# Mutations in a nanobody designed against CsgC

The target is the curli assembly protein CsgC from Burkholderiales.

Target sequence: MVADVPLQVWLETNANAHPSIVVPYVQSTEEKQIHYELRATNKGHAGTSEVSQSGTISIPAKTPTALSKMSLSTTQDSRCQIDLTLTESGMPANTYHFDCPR

Starting nanobody, numbered sequentially along the chain: QVQLVESGGGMVQPGGSLRLSCAASGFTFNPLALSWVRRAPGKGPEWVSYIFIFSGRTIYADSVKGRFTISRDNAKNTLYLQMNSLKPEDTALYYCAREDYVDGKVIFYWGQGTQVTVSS

Structure prediction before any mutation:
């Protein structure tokens, strides 16, 4: 069914924080309740680390809404990836991929 | 203490332009975003535009896309809203708002507002 408008999803960061802070945002034309899973993977020469968070949040219609906050420790020589999975009741999950901010 | 002071409102004819300003002071936290919100007579608040502080990303309500432009001047700690091609339905009290992330919560601060009236 194509009745619904897709979610807009992006990351904002607080560059003045130590460690770095990332805040995923969503925006929908309609009020929705979503389940999110935010996962950050950092691959460096010393190995791989992973942090995850999840929760359920109500998104007001048409309003940019912060989902959560995640702290990241990265180095210049590491590869950091963020995966955000969003699930609405009765709908397939959508996964969004981001590079971590530098 | 965060303080937000709006100015630049007034009366204009349809099709006219105005530029709103918001002077911001009292920063004790790292803000996430600044925004403009308006309240038309007899209606609840409606967000108009956001600018995200570190990315510079801007977003707009559909009703103002292509007509309004949000911007800021970091040196002056000032947020702007350039409003072009104004319509009677843009008549409202316009507020400057600041979004902070404090203690695991998103917190909003609001100014006192500046009136915009669009009529013949």
């Amino acid at each position: 069914m194509v009745a619904d408008v897709p979610l807009q999803v992006w990351l904002e960061t607080n560059a003045n924080a130590h460690p770095s802070i990332v805040v995923p945002y969503v925006q929908s034309t309609e009020e929705k309740q979503i389940h999110y899973e935010l996962r950050a993977t950092n691959k460096g020469h010393a190995g791989t680390s992973e942090v995850s968070q999840s929760g359920t949040i109500s998104i007001p219609a048409k309003t940019p809404t912060a989902l959560s906050k995640m702290s990241l420790s990265t180095t210049q020589d590491s590869r950091c990836q963020i995966d955000l999975t969003l699930t609405e009741s009765g709908m397939p999950a959508n996964t969004y991929h981001f590079d971590c901010p530098r | 203490q965060v303080q937000l002071v709006e100015s630049g409102g007034g009366m204009v004819q349809p099709g006219g332009s105005l530029r709103l300003s918001c002077a911001a002071s009292g920063f004790t936290f790292n803000p996430l975003a600044l925004s403009w919100v308006r309240r038309a007579p007899g209606k609840g608040p409606e967000w108009v535009s956001y600018i995200f502080i570190f990315s510079g990303r801007t977003i707009y309500a559909d009703s103002v896309k292509g007509r309004f432009t949000i911007s800021r001047d970091n040196a002056k700690n000032t947020l702007y809203l350039q409003m072009n091609s104004l319509k009677p339905e843009d008549t409202a009290l316009y507020y400057c708002a600041r979004e902070d992330y404090v203690d695991g919560k998103v917190i909003f601060y609001w100014g006192q507002g500046t009136q915009v009236t669009v009529s013949s």

No binding was measured; all structures and outcomes described here are computed predictions.

## Tyr50→Met/Phe52→Lys

The first step replaces two aromatic residues in the binder's CDR2. Both rest against target Pro64, and Phe52 also touches target Trp10, Glu12 and Tyr25. Predicted binding deteriorates sharply versus the starting design, which is retained. The variant cannot be placed reliably on the target. Losing both rings while adding a charge beside nonpolar side chains is a plausible cause, though the two effects cannot be separated.

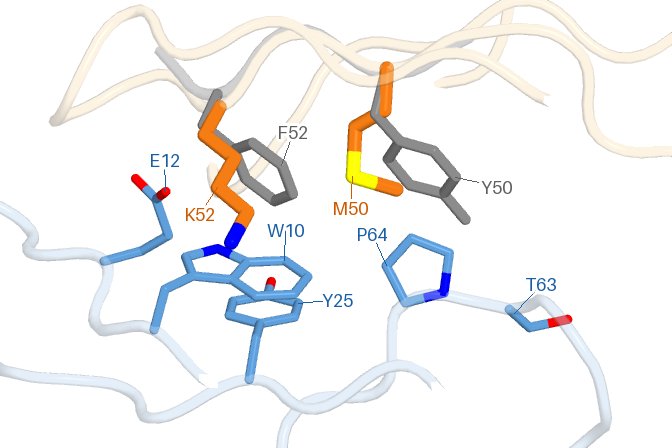
Tyr50→Met/Phe52→Lys laid onto the earlier pose, with old side chains gray, new ones orange, and target Trp10, Glu12, Tyr25 and Pro64 blue. In every panel, a dashed line is a polar contact in that particular model; the discussion ignores those that don't recur across predictions.

## Tyr101→Leu

Binder Tyr101, in CDR3, lies against target Lys69. With leucine introduced, predicted affinity holds about steady, and the starting design stays in place. Leu101 still touches that lysine, suggesting that the contact needs neither an aromatic ring nor a hydroxyl.

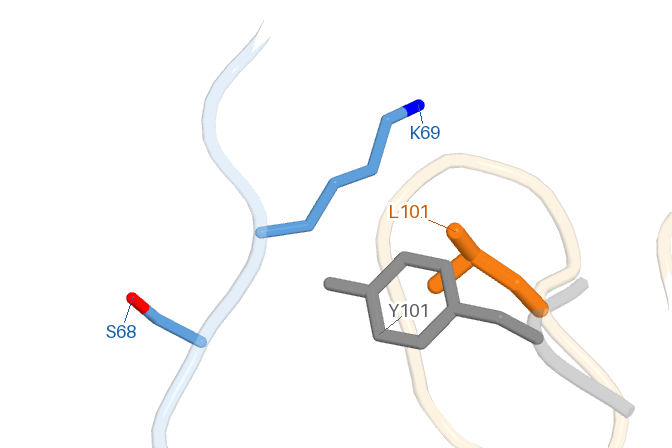
Tyr101→Leu beside target Ser68 and Lys69.

## Ser55→Glu

This step puts glutamate in place of CDR2 Ser55, which hydrogen-bonds to target Glu12. The predicted outcome for binding is essentially no change, and the mutation is not kept. Glu55 bonds to target Thr13 instead, so one polar contact may simply compensate for the other.

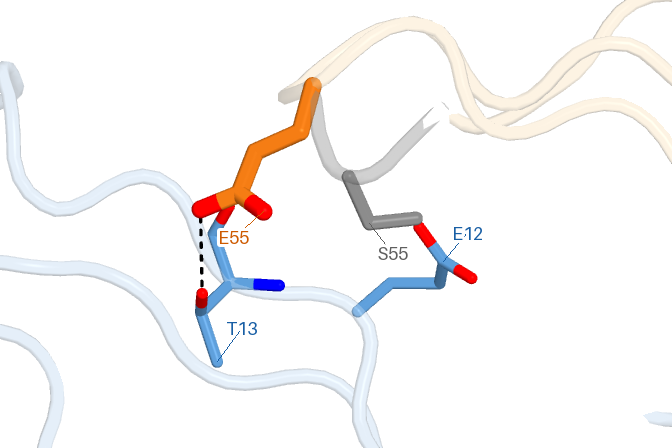
Ser55→Glu beside target Glu12 and Thr13.

## Tyr101→Ala

Binder Tyr101, which touches target Lys69, is cut back to alanine. The modelled interface is likely about as good as that of the best design so far, which remains unchanged. Even alanine maintains contact with the lysine, so the tyrosine ring appears to contribute little in the starting design.

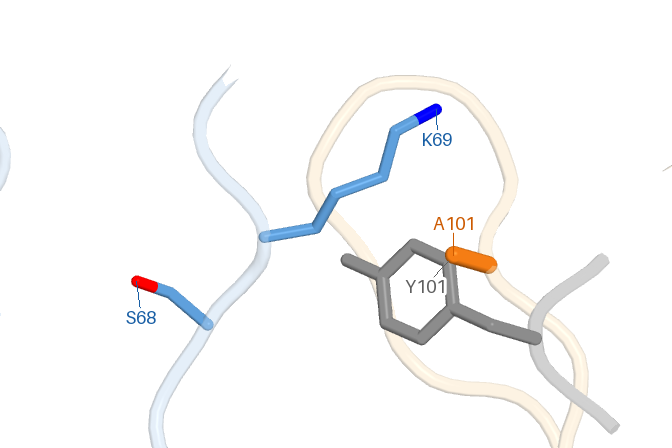
Tyr101→Ala with target Ser68 and Lys69.

## Ser55→His

Histidine replaces binder Ser55, the hydrogen-bond partner of target Glu12. The variant is predicted to be affinity-lowering and is set aside. No dependable binding geometry emerges. Because glutamate is tolerated here, size alone is an unlikely explanation; the rigid ring may be less able to find a polar partner.

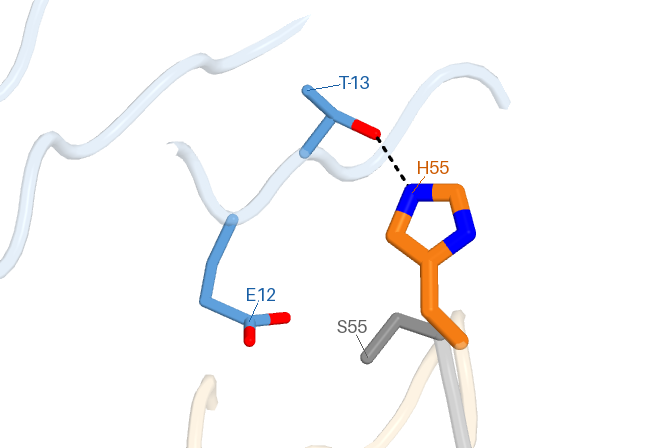
Ser55→His with target Glu12 and Thr13.

## Leu32→Ser

Leu32, a CDR1 residue that only grazes target Tyr25, becomes serine. Predicted binding deteriorates versus the best design so far, so leucine stays. The variant's position on the target is uncertain. The faint original contact does not explain the decline, although leucine might supply useful nonpolar bulk or support the loop.

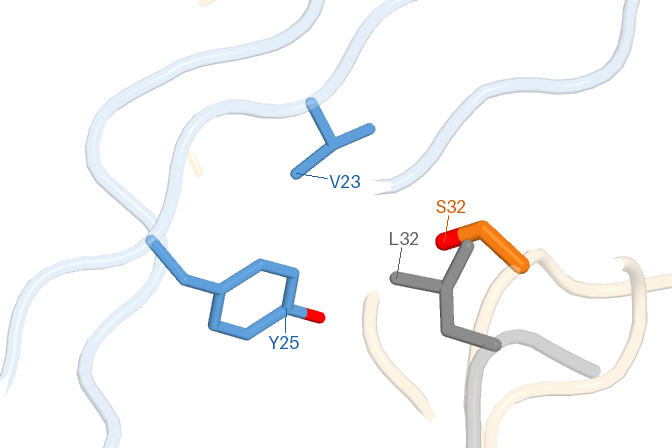
Leu32→Ser near target Val23 and Tyr25.

## Ser55→Glu/Arg57→Thr

Both of these CDR2 residues engage target Glu12: Ser55 through a hydrogen bond and Arg57 through a salt bridge. The arginine also leans on target Trp10. With glutamate and threonine introduced, predicted affinity falls steeply, and the pair is dropped. The model finds no convincing complex. Since Ser55→Glu alone is neutral, losing the arginine is the likely cause, perhaps aggravated by leaving two acidic groups close together without its positive charge.

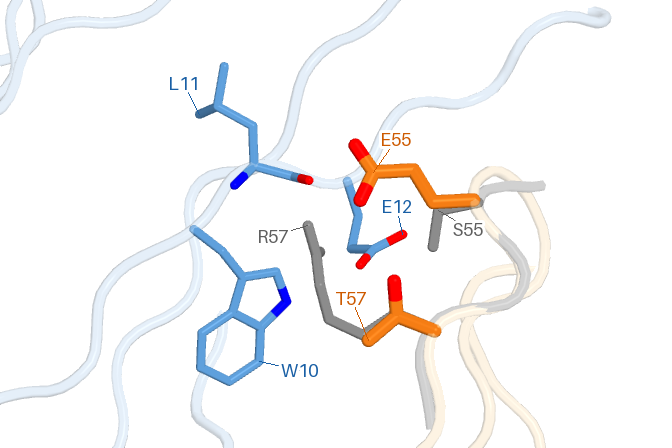
Ser55→Glu/Arg57→Thr laid onto the earlier pose, with target Trp10, Leu11 and Glu12.

## Glu99→Val

Valine replaces Glu99, a CDR3 residue that hydrogen-bonds to target Tyr25. The predicted outcome for binding is a large improvement, and this variant becomes the best design so far.

Val99 itself only brushes target Ala66, and the gains appear elsewhere. Binder Tyr50 forms a hydrogen bond to the backbone of target Pro64, and binder Leu32 and Phe54 reach target Lys69. Meanwhile, binder Phe52 and Arg57 leave target Trp10. Burying a carboxylate strips it of water, and a hydrogen bond may not repay that cost. Removing the charge plausibly lets the surrounding loops settle more favorably.

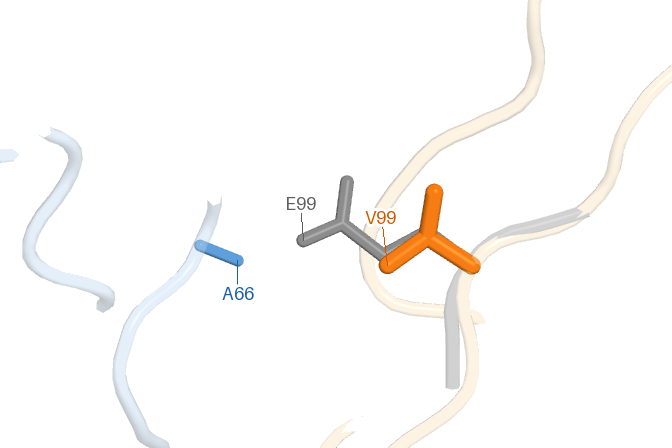
Glu99→Val near target Ala66, with the old binder laid onto the new pose.

## Phe52→Val/Val106→Ile

In the Val99 design, binder Phe52 lies against target Glu12 and Tyr25, while CDR3 Val106 meets target Ala66 and Leu67. With valine and isoleucine at these respective positions, the modelled interface is likely worse than that of the best design so far, and neither is kept.

Ile106 preserves its position's contacts, but Val52 no longer reaches target Tyr25. Binder Tyr50 engages that tyrosine instead, and the hydrogen bonds from binder Trp47 and Tyr50 to the target backbone disappear. These changes would fit a gap left by the missing ring, though neither mutation is tested alone.

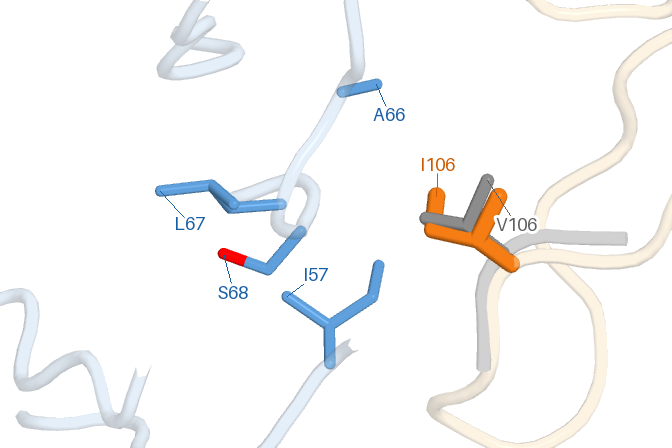
Val106→Ile with target Ile57, Ala66, Leu67 and Ser68.

## Ser55→Lys

Binder Ser55, still hydrogen-bonded to target Glu12, becomes lysine. The variant is predicted to be strongly affinity-lowering and is discarded. It has no well-defined placement on the target. Although lysine could in principle pair with the glutamate, a long cationic chain may fit poorly where binder Arg57 already supplies a positive charge.

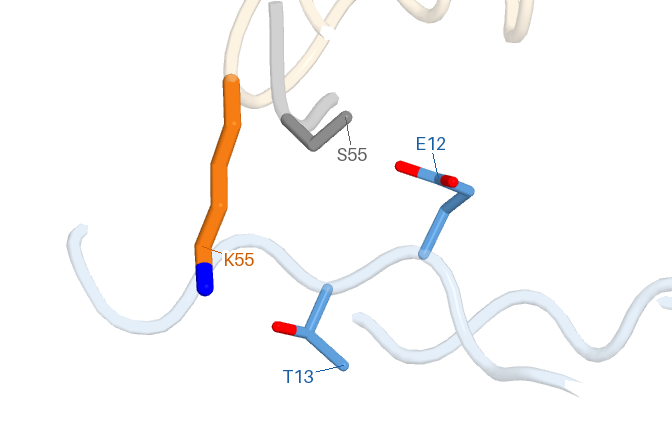
Ser55→Lys near target Glu12 and Thr13.

## Val106→Met

Methionine replaces binder Val106, which sits against target Ala66 and Leu67. Computed binding deteriorates versus the best design so far, and valine is retained.

Met106 contacts target Thr65 and Ala66. Binder Phe52 gains target Trp10, and binder Phe54 gains target Glu12 and Thr13. However, binder Leu32 and Phe54 release target Lys69, and binder Tyr50 loses its backbone hydrogen bond. The longer side chain seems to undo the arrangement that arrived with Val99.

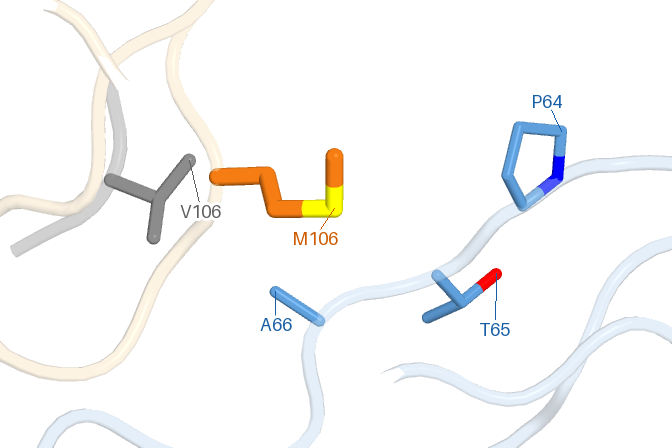
Val106→Met with target Pro64, Thr65 and Ala66, the old binder laid onto the new pose.

## Phe52→Leu

Binder Phe52 spans target Glu12 and Tyr25. With leucine introduced, predicted affinity falls sharply, so phenylalanine stays. Leu52 touches both of those residues and target Trp10 too, while binder Phe54 trades target Lys69 for Thr13. The contacts alone hardly explain so large a drop. A flat aromatic face may fit this surface in a way that a branched aliphatic chain cannot.

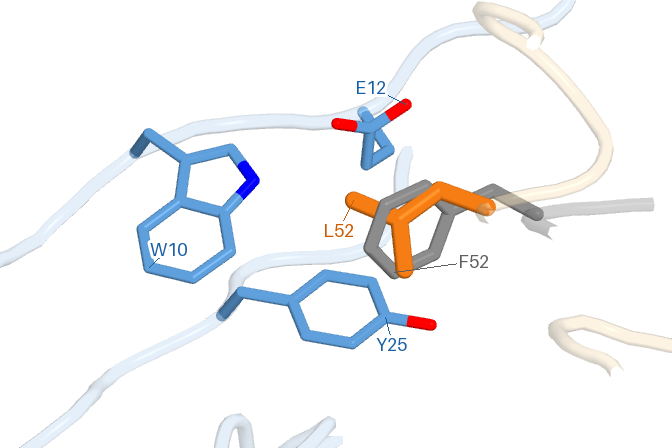
Phe52→Leu among target Trp10, Glu12 and Tyr25.

## Phe54→Val

This step substitutes valine for CDR2 Phe54, which rests on target Ile21 and Lys69. The predicted outcome for binding is a large decline, and the mutation is rejected. No reliable bound structure results. Valine is probably too short to cover both the isoleucine and the nonpolar stem of the lysine.

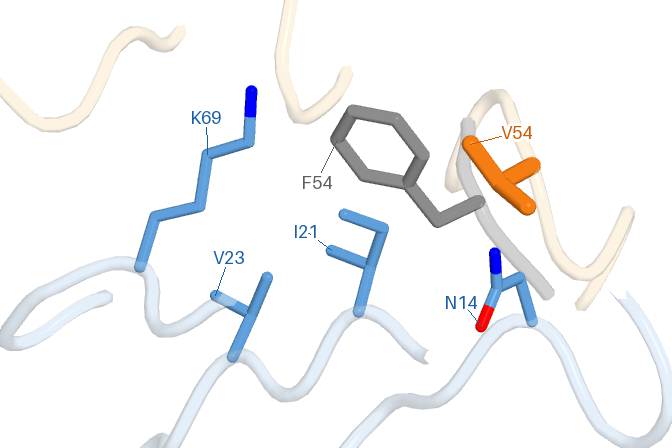
Phe54→Val laid onto the earlier pose, with target Asn14, Ile21, Val23 and Lys69.

## Phe54→Tyr/Ile107→Glu

Binder Phe54, in contact with target Ile21 and Lys69, becomes tyrosine, and CDR3 Ile107, which has no persistent target contact, becomes glutamate. The modelled interface is likely better than that of the best design so far, and both mutations are carried forward with Val99.

Tyr54 keeps the ring's contacts, reaches target Asn14 and hydrogen-bonds to target Lys69. Binder Tyr101 also gains a hydrogen bond to target Gln53, while Glu107 finds no lasting partner on the target. Adding a hydroxyl without sacrificing the ring is a plausible benefit, but an indirect contribution from Glu107 cannot be excluded.

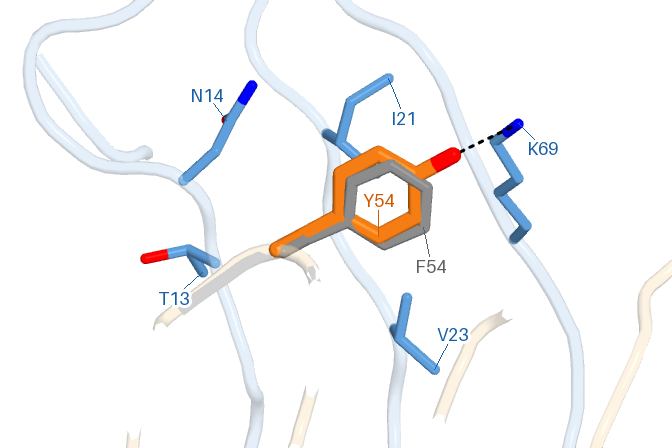
Phe54→Tyr with target Thr13, Asn14, Ile21, Val23 and Lys69.

## Leu32→Trp/Tyr50→Phe

Binder Leu32 now touches target Val23 and Lys69, and binder Tyr50 both lies on target Pro64 and bonds to its backbone. The variant with tryptophan and phenylalanine at these positions is predicted to be strongly affinity-lowering and is not kept.

The binder shifts, with Trp32 spreading over target Glu12, Thr13, Asn14, Ile21 and Val23. Binder Tyr54 loses target Ile21 and Lys69, and Phe50 stays on the proline without the hydrogen bond. Crowding by the indole and loss of the hydroxyl may both contribute.

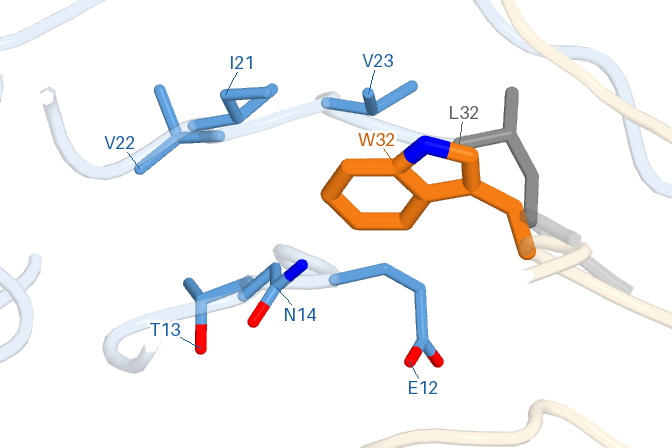
Leu32→Trp with target Glu12, Thr13, Asn14, Ile21 and Val23, the old binder laid onto the new pose.

## Val106→Asp

Aspartate replaces binder Val106 beside target Ala66 and Leu67. Predicted binding deteriorates greatly versus the best design so far, which is retained. The binder moves, and Asp106 hydrogen-bonds to target Tyr25. Binder Leu32 loses target Lys69, and binder Tyr50 loses its bond to target Pro64. A carboxylate probably suits the nonpolar patch poorly and finds a polar partner at the expense of other contacts.

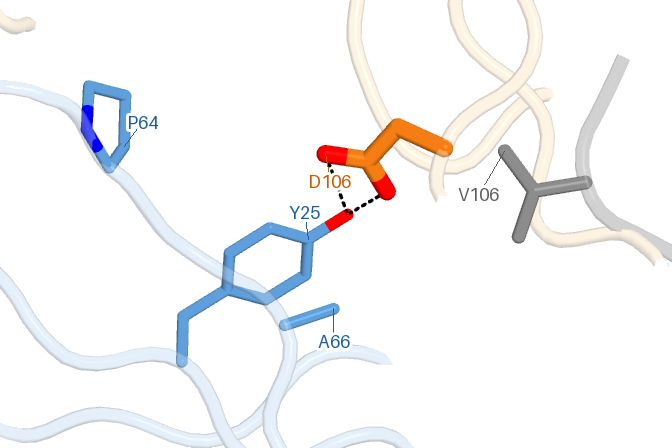
Val106→Asp with target Tyr25, Pro64 and Ala66, the old binder laid onto the new pose.

## Leu32→Ile/Tyr101→Ile

Binder Leu32 meets target Val23 and Lys69, while binder Tyr101 lies along target Ser68 and Lys69 and bonds to target Gln53. With isoleucine introduced at both positions, predicted affinity falls steeply, and the pair is dropped.

Ile32 only skims the target, and Ile101 keeps the packing but lacks the hydrogen bond. Either loss could matter. The earlier tolerance at position 101 may no longer apply, because it was seen before that bond formed.

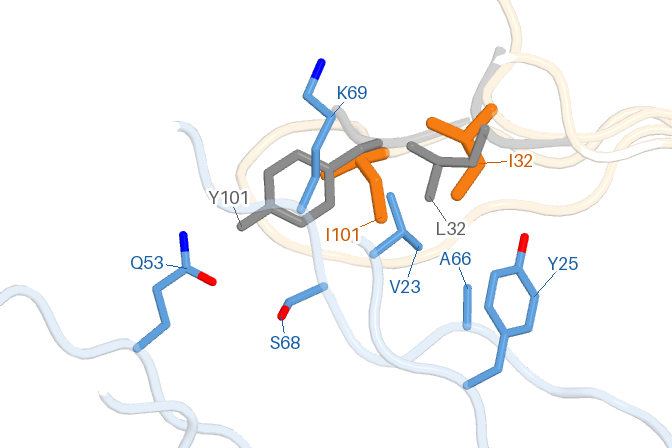
Leu32→Ile/Tyr101→Ile with target Val23, Tyr25, Gln53, Ala66, Ser68 and Lys69.

## Phe52→Val/Tyr54→Lys

Valine replaces binder Phe52, which touches target Glu12 and Tyr25, and lysine replaces binder Tyr54, which engages target Asn14, Ile21 and Lys69. The predicted outcome for binding is a large decline, and neither mutation is adopted. The complex cannot be modelled with confidence. Removing both rings probably costs much of the packing, and the new lysine may also repel target Lys69.

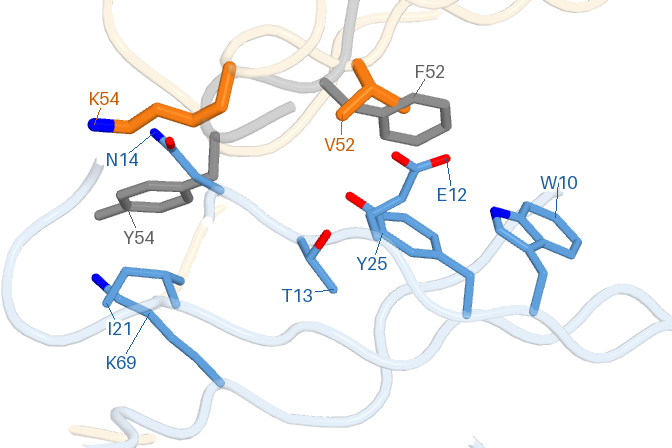
Phe52→Val/Tyr54→Lys with target Glu12, Asn14, Ile21, Tyr25 and Lys69.

## Ala33→Trp/Phe52→Asn

CDR1 Ala33, in slight contact with target Tyr25, becomes tryptophan, and binder Phe52, against target Glu12 and Tyr25, becomes asparagine. The modelled interface is likely far worse than that of the best design so far, which stands.

Trp33 covers target Trp10, Glu12, Tyr25 and Pro64 and hydrogen-bonds to the tyrosine, while Asn52 retains only the glutamate. The binder is displaced, so that its Leu32 loses target Val23 and Lys69, and its Trp47 loses target Pro64. A ring supplied from position 33 apparently cannot stand in for the one at 52.

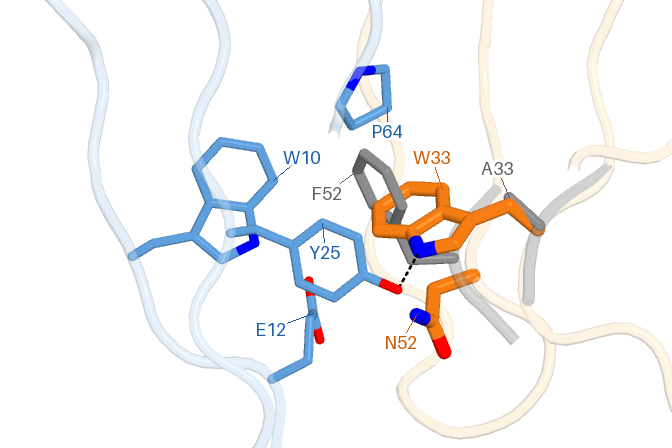
Ala33→Trp/Phe52→Asn with target Trp10, Glu12, Tyr25 and Pro64, the old binder laid onto the new pose.

## Glu99→Val/Phe54→Tyr/Ile107→Glu

The best design overall carries these three mutations. Its interface is modelled with confidence, and it is predicted to bind far better than the starting nanobody.

Final sequence: QVQLVESGGGMVQPGGSLRLSCAASGFTFNPLALSWVRRAPGKGPEWVSYIFIYSGRTIYADSVKGRFTISRDNAKNTLYLQMNSLKPEDTALYYCARVDYVDGKVEFYWGQGTQVTVSS

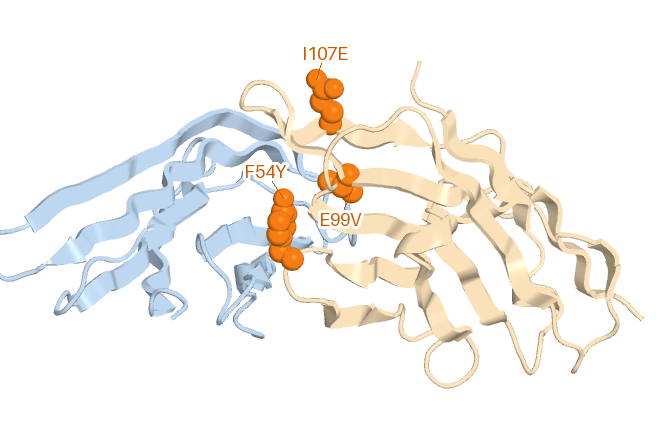
The final complex, with the target pale blue, the binder pale orange, and binder Tyr54, Val99 and Glu107 as orange spheres.

## What the predictions favor against CsgC

The predictions favor an interface built around aromatic residues in CDR2. Binder Phe52 covers target Glu12 and Tyr25, and every variant lacking it fares worse. Position 54 favors a ring against target Ile21 and Lys69, with tyrosine adding a hydrogen bond. Binder Tyr50 and framework Trp47 bond to the backbone of target Pro64 and Lys62, respectively, and join binder Ile59 around the proline, although none of these three is tested alone.

At target Glu12, the favored partners are binder Arg57 for the salt bridge and a small hydrogen-bonding residue such as Ser55. Glutamate at 55 is tolerated in the starting design, whereas histidine and lysine are disfavored.

Around this core, the predictions prefer modest nonpolar side chains on the binder: Leu32 against target Val23 and Lys69, Val106 against target Ala66 and Leu67, and especially valine in place of glutamate at 99. Binder Tyr101 is replaceable at first but may matter once it bonds to target Gln53.

The changes to avoid are acidic residues at 99 or 106, methionine at 106, and loss of the rings at 52 or 54. Tryptophan at 32 or 33 is also suspect, though tested only in pairs: it makes new contacts, but the binder shifts and loses established ones.